Antibody recognition of a phosphopantetheine-binding protein

Target, phosphopantetheine-binding protein (residues written without a prefix): MSLVDEVSALWGEYLDGCEVGADDDFFALGGNSLIGIQIIDRVSQDYGVELSVRAFYLAQTPARVAELIARGRALP

Starting antibody Fv (heavy chain H: and light chain L:, each numbered sequentially): VH: QVQLVQSGAEVKKPGSSVKVSCKASGYTFTKYQIHWVRQAPGQGLEWMGWIIPRNGKTQYNEKFKGRVTITADKSTSTAYMELSSLRSEDTAVYYCARGENLSFYWGQGTTVTVSS VL: DIQMTQSPSSLSASVGDRVTITCKASQNIDILLAWYQQKPGKAPKSLISSADILQSGVPSRFSGSGSGTDFTLTISSLQPEDFATYFCQQFALDPVTFGQGTKVEIK

Predicted structure:
């Protein structure tokens, strides 16, 4: 399972099991600031990466969030 | 090009209902929420609710106390807003809007006039 | 509910003036704020998303700034077509709420 697929599945957990594609917009599928904070926490727990709120909201899609996670994991 | 085309103006009596349509084109209808927002004459904007066309999930502004019903028909790429038990203060322009890039793309608006 | 308070409610300005409109949220909304322009009889038009991101086709004289609770829309050099009402909108939490609007009038 790719990182993008993992992030998409994670979003689905918080969006009432909605099928989430790699390029689906977080807010377009019912995301909000509360859900966003919960996902940022899960990313910290699951991947050890601390996403800023701004970076998460501007990424908007699982594919872009996965890029942020991969970038954060590649650093020492 | 993205378009949201709304149904025409309505004149209604108090106590009746109105159903406004919003036909979407130029994008994948199921990828974006549709919101409904109204604007009374000379007033600001008031959010009524949203629908996620992909799964039919809705959220409503509590101020309407169950008078609003928002639906979507995926086969026609059309969203609907029905407001029941109309009052004179429901006289407004009603907009549908697509949420995108952390902002709204707006339909042209539908004037609903409620008078006795 | 998150209350959005705009100031001023109206202003008069001349072509070429710098115009500043502020929007204050009753709680932290991070960058989840948009700005719209509305002309009489027309639907709102998106100017700024995410507090400071200029929308496609919007002139560069428009800019947005702020995060958290305090936000600003600036028109660096007012043009005749900019006389309109401007609204802010938060979309951090439901219900989505709007500022009451700022009418920019010709002096």
């Amino acid at each position: 399972m790719s990182l993008v697929d993992e992030v998409s599945a994670l979003w689905g957990e918080y969006l009432d099991g909605c099928e989430v594609g790699a390029d689906d917009d977080f807010f377009a599928l019912g995301g909000n600031s509360l859900i966003g904070i919960q996902i940022i926490d899960r990313v910290s727990q699951d991947y050890g990466v601390e996403l800023s709120v701004r970076a998460f909201y501007l990424a908007q899609t699982p594919a872009r969030v996965a890029e942020l996670i991969a970038r954060g994991r590649a650093l020492p | 090009q993205v378009q949201l085309v709304q149904s025409g103006a309505e004149v209604k009596k108090p106590g009746s209902s109105v159903k406004v349509s919003c036909k979407a084109s130029g994008y994948t209808f199921t990828k974006y929420q549709i919101h409904w927002v109204r604007q009374a004459p000379g007033q600001g904007l008031e959010w009524m609710g949203w629908i996620i066309p992909r799964n039919g999930k809705t959220q409503y502004n509590e101020k309407f106390k169950g008078r609003v019903t928002i639906t979507a028909d995926k086969s026609t790429s059309t969203a609907y807003m029905e407001l029941s038990s109309l009052r004179s203060e429901d006289t407004a322009v009603y907009y549908c809007a697509r949420g995108e890039n952390l902002s709204f793309y707006w339909g042209q608006g539908t004037t609903v006039t409620v008078s006795s | 509910d998150i209350q959005m308070t705009q100031s001023p409610s109206s202003l008069s300005a001349s072509v070429g003036d710098r115009v500043t409109i502020t929007c204050k949220a009753s709680q932290n909304i991070d960058i989840l704020l948009a700005w719209y322009q509305q002309k009489p009889g027309k639907a709102p038009k998106s100017l700024i998303s995410s507090a400071d991101i200029l929308q496609s086709g919007v002139p560069s004289r428009f800019s947005g700034s702020g995060s958290g609770t305090d936000f600003t829309l600036t028109i660096s050099s007012l043009q005749p077509e900019d006389f309109a009402t401007y609204f802010c909108q938060q979309f951090a939490l439901d219900p989505v709420t709007f500022g009451q609007g700022t009418k920019v009038e010709i002096k």

All structures and effects on binding described here are computed, and none has been tested by experiment.

1. The first mutant is H:G99→D/L:D94→N. H:G99, in CDR-H3, only grazes the target's A28, and L:D94, in CDR-L3, makes no lasting contact. Predicted binding is greatly reduced, so the starting design remains the current lead. The mutant cannot be placed reliably on the target. One possibility is that a carboxylate fits poorly where glycine needed almost no room.

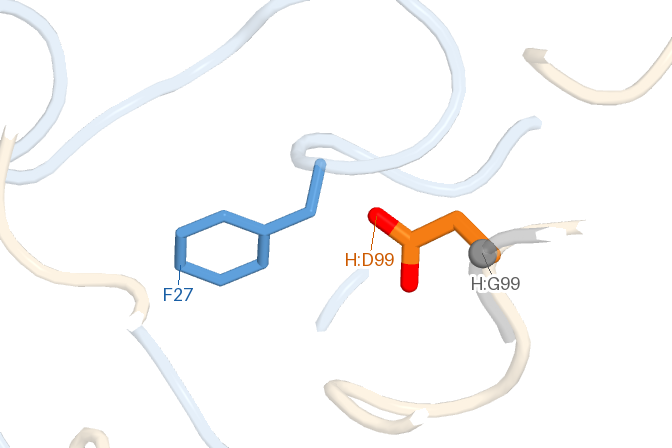
H:G99→D laid onto the starting pose near F27, with the old residue gray, the new side chain orange and the target blue. Dashes in these pictures mark polar contacts in a single prediction; only those that persist from model to model count as bonds in the text.

2. H:K31→D/H:G99→Y/L:D52→P alters the same glycine and two salt-bridging residues: H:K31 of CDR-H1 pairs with D24, and L:D52 of CDR-L2 with R54. Predicted affinity is far lower. No dependable complex emerges, but the changes remove both charge pairs, put an acid near D24 and add bulk in CDR-H3, any of which could contribute.

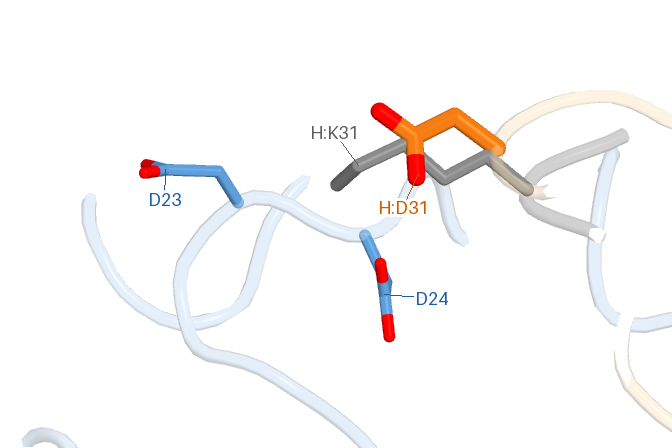
H:K31→D with target residues D23 and D24.

3. In H:L102→F/L:F91→N, the CDR-H3 leucine being replaced rests on F27, while the CDR-L3 phenylalanine has no steady target partner. The pair sharply reduces predicted binding. With the binding geometry uncertain, contacts cannot show whether the new ring or the new amide is responsible.

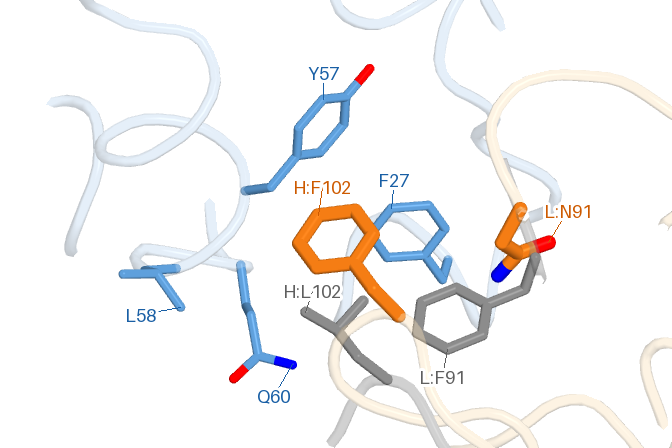
H:L102→F/L:F91→N with target residues F27, Y57, L58 and Q60.

4. H:I52→Y/H:R54→N/H:K57→H reworks CDR-H2. There H:I52 lies against L29, H:R54 pairs with D24 and hydrogen-bonds to the E19 backbone, and H:K57 pairs with D16. Predicted affinity is much lower, and no trustworthy arrangement is found. Withdrawing two positive charges from an acidic stretch of the target is a plausible cause, though the larger tyrosine may also matter.

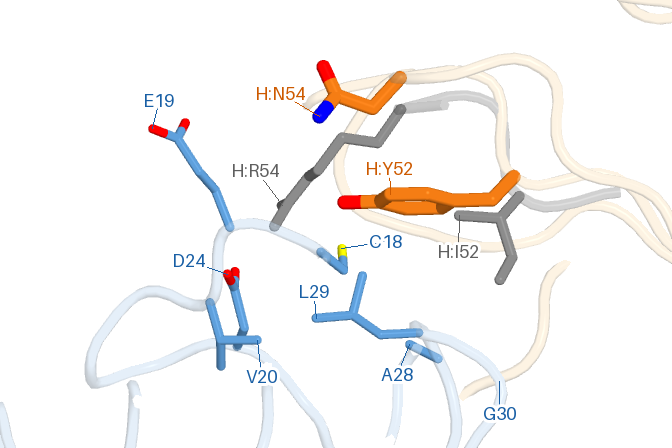
H:I52→Y/H:R54→N laid onto the starting pose, near target residues including E19, D24 and L29.

5. The mutant H:K57→R/L:D30→V/L:A92→L spans three loops. H:K57 pairs with D16, L:D30 of CDR-L1 touches V53 and Y57, and the L:A92 backbone hydrogen-bonds to S33. Predicted binding is strongly reduced, with no well-defined complex. Backbone hydrogen bonds require a close approach, which leucine might hinder, but its effect is not separated from the others.

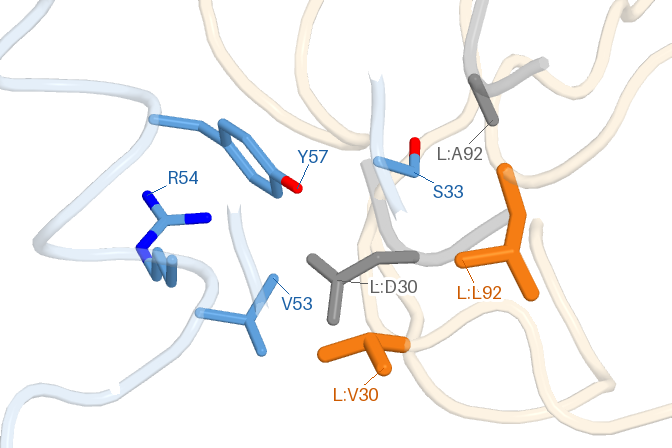
L:D30→V/L:A92→L with target residues S33, V53, R54 and Y57.

6. H:K31→G/L:D52→S/L:I53→T replaces the salt-bridge partners of D24 and R54, along with an isoleucine that just reaches L58. The result is a far lower predicted affinity. The new contacts cannot be read with confidence; the loss of complementary charge on both chains is a reasonable suspect.

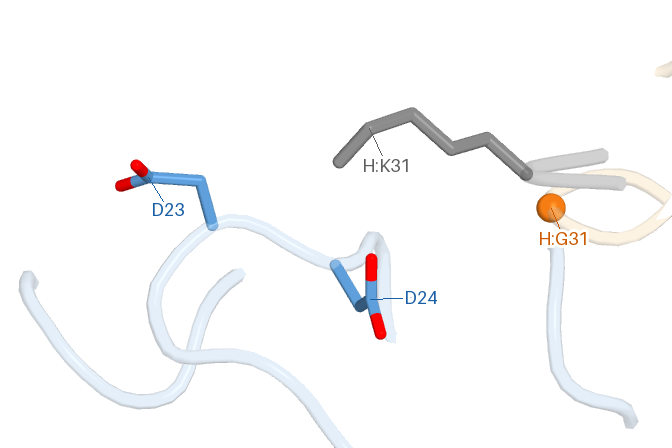
H:K31→G with target residues D23 and D24.

7. In H:N55→W/L:F91→L/L:A92→G, the original CDR-H2 asparagine skims C18, the phenylalanine has no stable target contact, and the alanine bonds to S33 through its backbone. Predicted binding is improved, and all three changes pass into the current lead. H:W55 settles against C18 and L29, L:G92 keeps the S33 bonds, and L:L91 makes no steady contact. Elsewhere, L:L93 meets N32 and H:R54 releases the E19 backbone. The broad indole covering nonpolar surface is the likeliest benefit, although it is not tested alone.

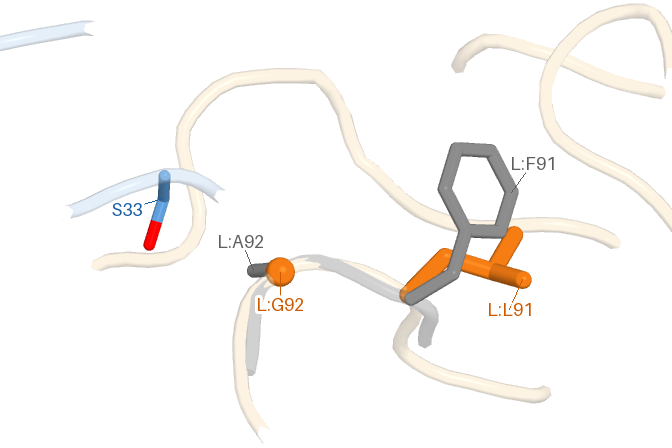
L:F91→L/L:A92→G with target residue S33.

8. L:G92→L/L:L93→R enlarges adjacent CDR-L3 residues, the glycine bonded to S33 and the leucine lying on N32. Against the current lead, predicted affinity is much lower. No credible bound structure results, perhaps because the longer side chains keep this loop from approaching S33 properly.

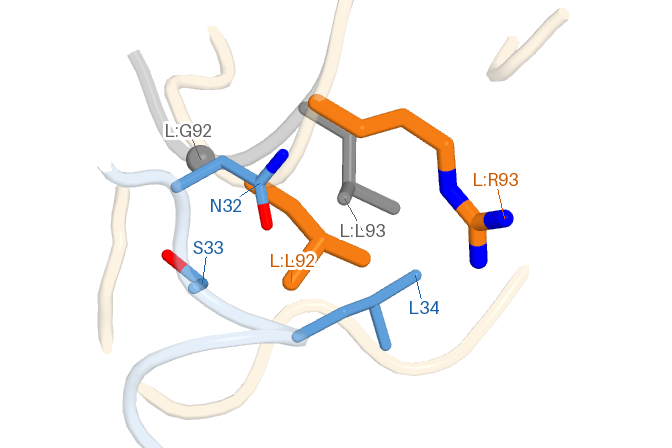
L:G92→L/L:L93→R with target residues N32, S33 and L34.

9. H:L102→W/L:G92→A replaces the leucine on F27 and returns alanine to the position bonded to S33. Predicted affinity is far higher, and this mutant becomes the current lead. H:W102 contacts F26, F27, N32 and Y57 and hydrogen-bonds to the Y57 backbone. Nearby, H:N101 gains a backbone hydrogen bond to D25 and contact with Q60, and H:F104 reaches F27. The H:K31 salt bridge is lost, as are the contacts of H:R54 with L29 and L:L32 with F27. Since L:A92 bonds just as glycine did, the gain probably owes more to tryptophan, which offers this aromatic patch both a wide face and an NH donor.

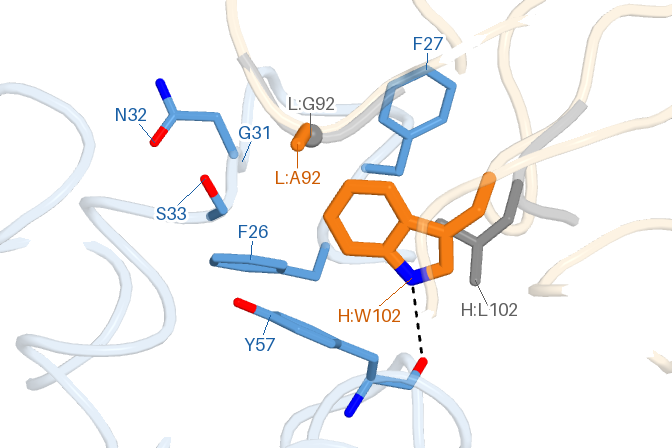
H:L102→W/L:G92→A with target residues F26, F27, G31, N32, S33 and Y57.

10. Both changes in H:G99→L/H:W102→Y fall in CDR-H3, where the glycine lightly touches F27 and A28 and the tryptophan spans F26, F27, N32 and Y57. Predicted binding is greatly reduced. H:L99 contacts F27, but H:Y102 retains only F27 and Y57, without the hydrogen bond, and H:N101 and H:F104 disengage. Tyrosine may be unable to match the indole's shape, and leucine may displace the loop.

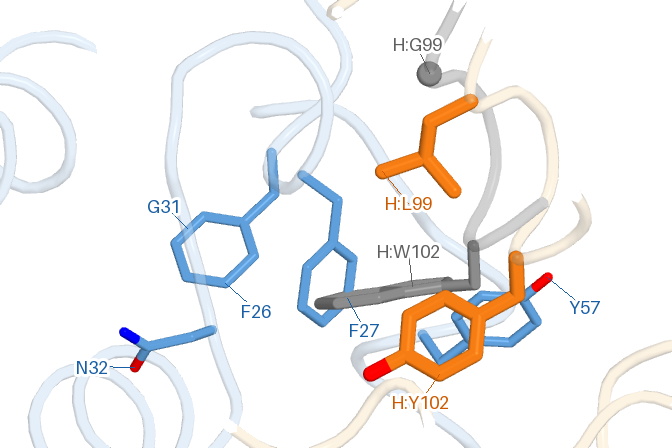
H:G99→L/H:W102→Y with target residues F26, F27, G31, N32 and Y57.

11. H:Q33→R/L:A92→H involves two hydrogen-bonding sites: H:Q33 of CDR-H1 engages the backbone of F27 and A28, and L:A92 engages S33. This mutant has a much lower predicted affinity. Arginine adds contacts with G30 and G31, and histidine presses against S33, yet L:D30 and L:I31 leave Y57 and L:L93 leaves N32. The larger residues appear to gain local contact at the expense of the light chain's overall fit.

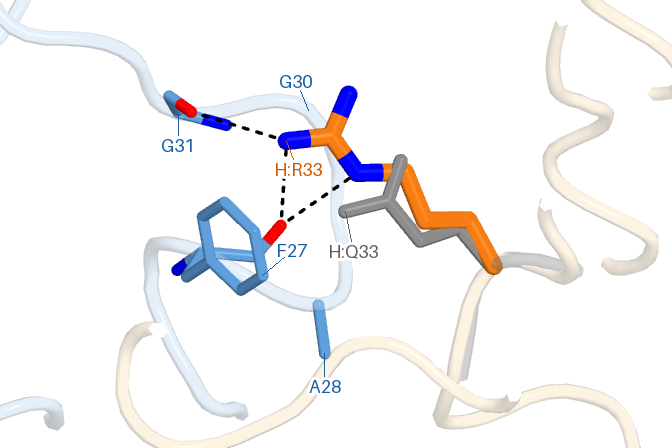
H:Q33→R with target residues F27, A28, G30 and G31.

12. L:L32→D/L:L93→A exchanges a CDR-L1 leucine lying against S33 and Y57 and the CDR-L3 leucine on N32. Predicted binding is severely reduced. L:D32 hydrogen-bonds to S33 and Y57 and L:A93 touches L34, while H:N101 and H:F104 lose their partners. The new bonds may not repay the cost of stripping water from a carboxylate.

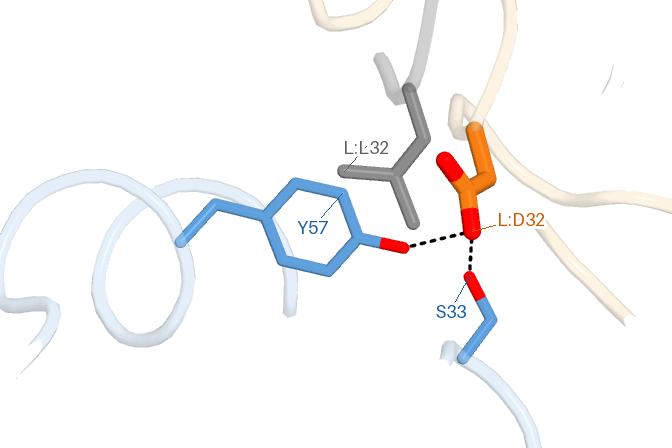
L:L32→D with target residues S33 and Y57.

13. In H:K57→L/H:N101→A/L:A92→L, the outgoing lysine pairs with D16, the asparagine contacts D25 and Q60, and the alanine bonds to S33. Predicted affinity is far lower. H:A101 keeps the backbone bond to D25 but misses Q60, and L:L92 loses the bond to the S33 backbone. CDR-H2 gives up its salt bridges to D16 and D24 and its hold on L29, although H:K31 regains D24. Such scattered losses suggest that the antibody shifts on the target.

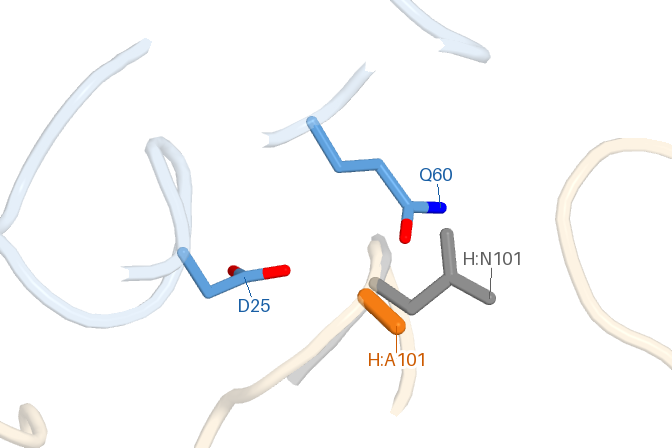
H:N101→A with target residues D25 and Q60.

14. H:G99→L/L:L93→F adds nonpolar bulk at the glycine beside F27 and A28 and at the leucine on N32. A large reduction in predicted binding follows. The model yields no settled complex, so crowding is only an inference, though it agrees with the earlier mutants that replace H:G99.

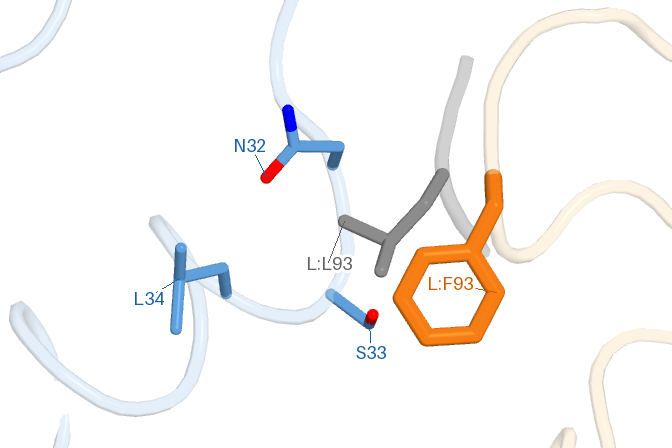
L:L93→F with target residues N32, S33 and L34.

15. The mutant H:Y32→F/H:R54→K/L:L93→S alters a tyrosine resting on A28, the arginine paired with D24 and the leucine on N32. Predicted affinity is lower. H:F32 still covers A28, but H:K54 merely brushes E19 and L:S93 finds no steady partner; D24 pairs with H:K31 instead. The lost reach of arginine or the lost packing of leucine seems a likelier cause than the missing tyrosine hydroxyl.

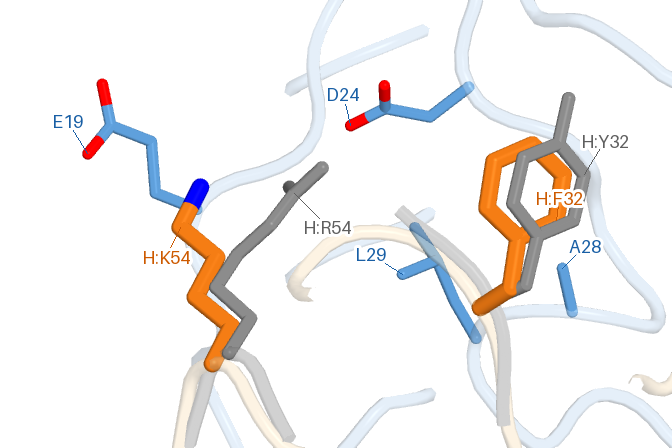
H:Y32→F/H:R54→K with target residues E19, D24, A28 and L29.

16. H:W102→L/L:D52→S puts the original leucine in place of the tryptophan on the aromatic patch and replaces the aspartate paired with R54. Predicted binding is reduced. H:L102 touches only F27, L:S52 has no lasting contact, and the links from H:N101 to D25, H:F104 to F27 and L:I31 to Y57 disappear. New salt bridges, from H:K31 to D24 and from L:D30 to R54, may cushion the loss.

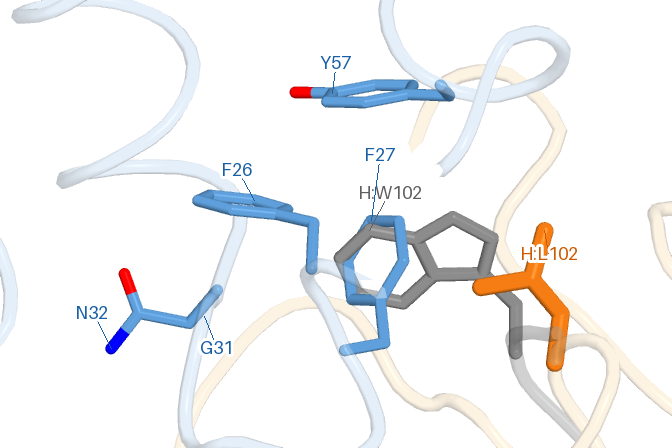
H:W102→L with target residues F26, F27, G31, N32 and Y57.

17. H:F104→Y/L:L91→H changes two residues that both lie against F27 in the current lead. The mutant's predicted affinity is lower. L:H91 keeps that contact, but H:Y104 scarcely makes it; H:W102 picks up G31 while L:L93 slips from N32. Both replacements are more polar, which may suit the surroundings of a phenyl ring less well.

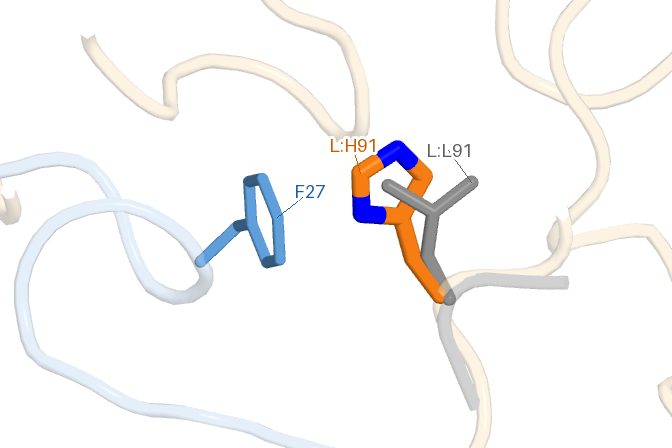
L:L91→H with target residue F27.

18. H:W55→N/H:G99→N places asparagine where tryptophan covers C18 and L29 and where glycine borders F27 and A28. Predicted binding is greatly reduced. H:N55 makes no stable contact. H:N99 touches F27 and A28 and bonds to the F27 backbone, but packing is lost between H:Q33 and A28, H:I52 and L29, and H:F104 and F27. A side chain at H:99 may displace its neighbors, compounding the removal of the indole.

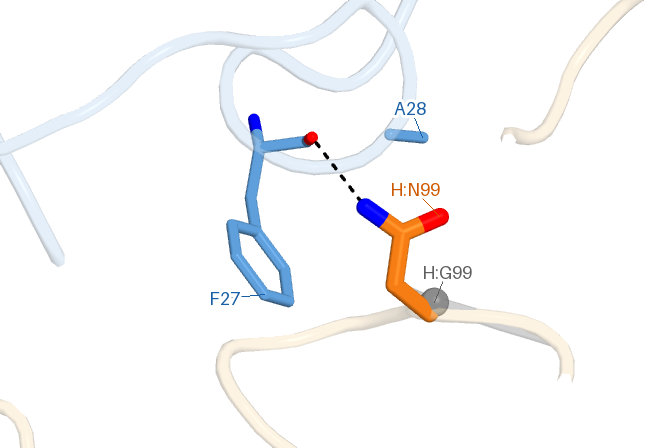
H:G99→N with target residues F27 and A28.

The best design overall is mutant 9, which differs from the start by H:N55→W/H:L102→W/L:F91→L. Its predicted affinity is far higher than that of the starting antibody, and its interface is modeled with confidence.

Final sequence: VH: QVQLVQSGAEVKKPGSSVKVSCKASGYTFTKYQIHWVRQAPGQGLEWMGWIIPRWGKTQYNEKFKGRVTITADKSTSTAYMELSSLRSEDTAVYYCARGENWSFYWGQGTTVTVSS VL: DIQMTQSPSSLSASVGDRVTITCKASQNIDILLAWYQQKPGKAPKSLISSADILQSGVPSRFSGSGSGTDFTLTISSLQPEDFATYFCQQLALDPVTFGQGTKVEIK

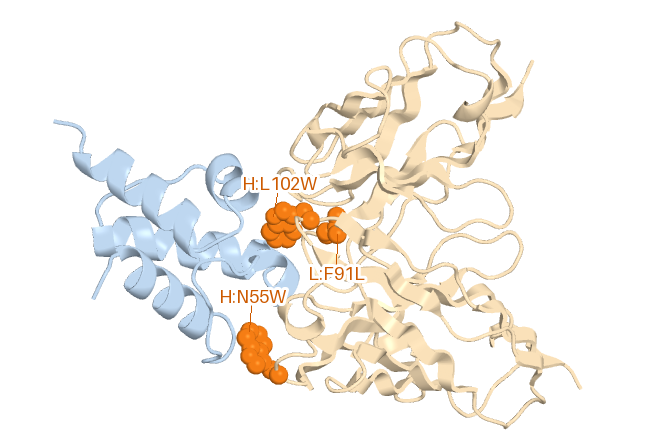
The whole final complex, with the target pale blue, the antibody pale orange and the side chains that differ from the start as orange spheres.

Because every mutant combines changes, the preferences of single positions are inferred. The predictions favor tryptophan at H:102, against F26, F27, N32 and Y57, with nonpolar H:F104 and L:L91 also meeting F27 and H:N101 reaching D25 and Q60. In CDR-H2 they favor a second tryptophan at H:55, over C18 and L29, supported by H:I52 and flanked by positive H:R54 and H:K57 opposite D24 and D16. On the light chain, they favor an acid at L:52 facing R54, nonpolar L:I31 and L:L32 against Y57, and leucine at L:93 beside N32.

Where the backbones approach closely, the predictions favor little added bulk: glycine at H:99, alanine or glycine at L:92 beside S33, and the original glutamine at H:33 along F27 and A28. They argue against enlarging these residues, putting a negative charge at L:32, making the surroundings of F27 more polar, or trading established packing for an extra local hydrogen bond.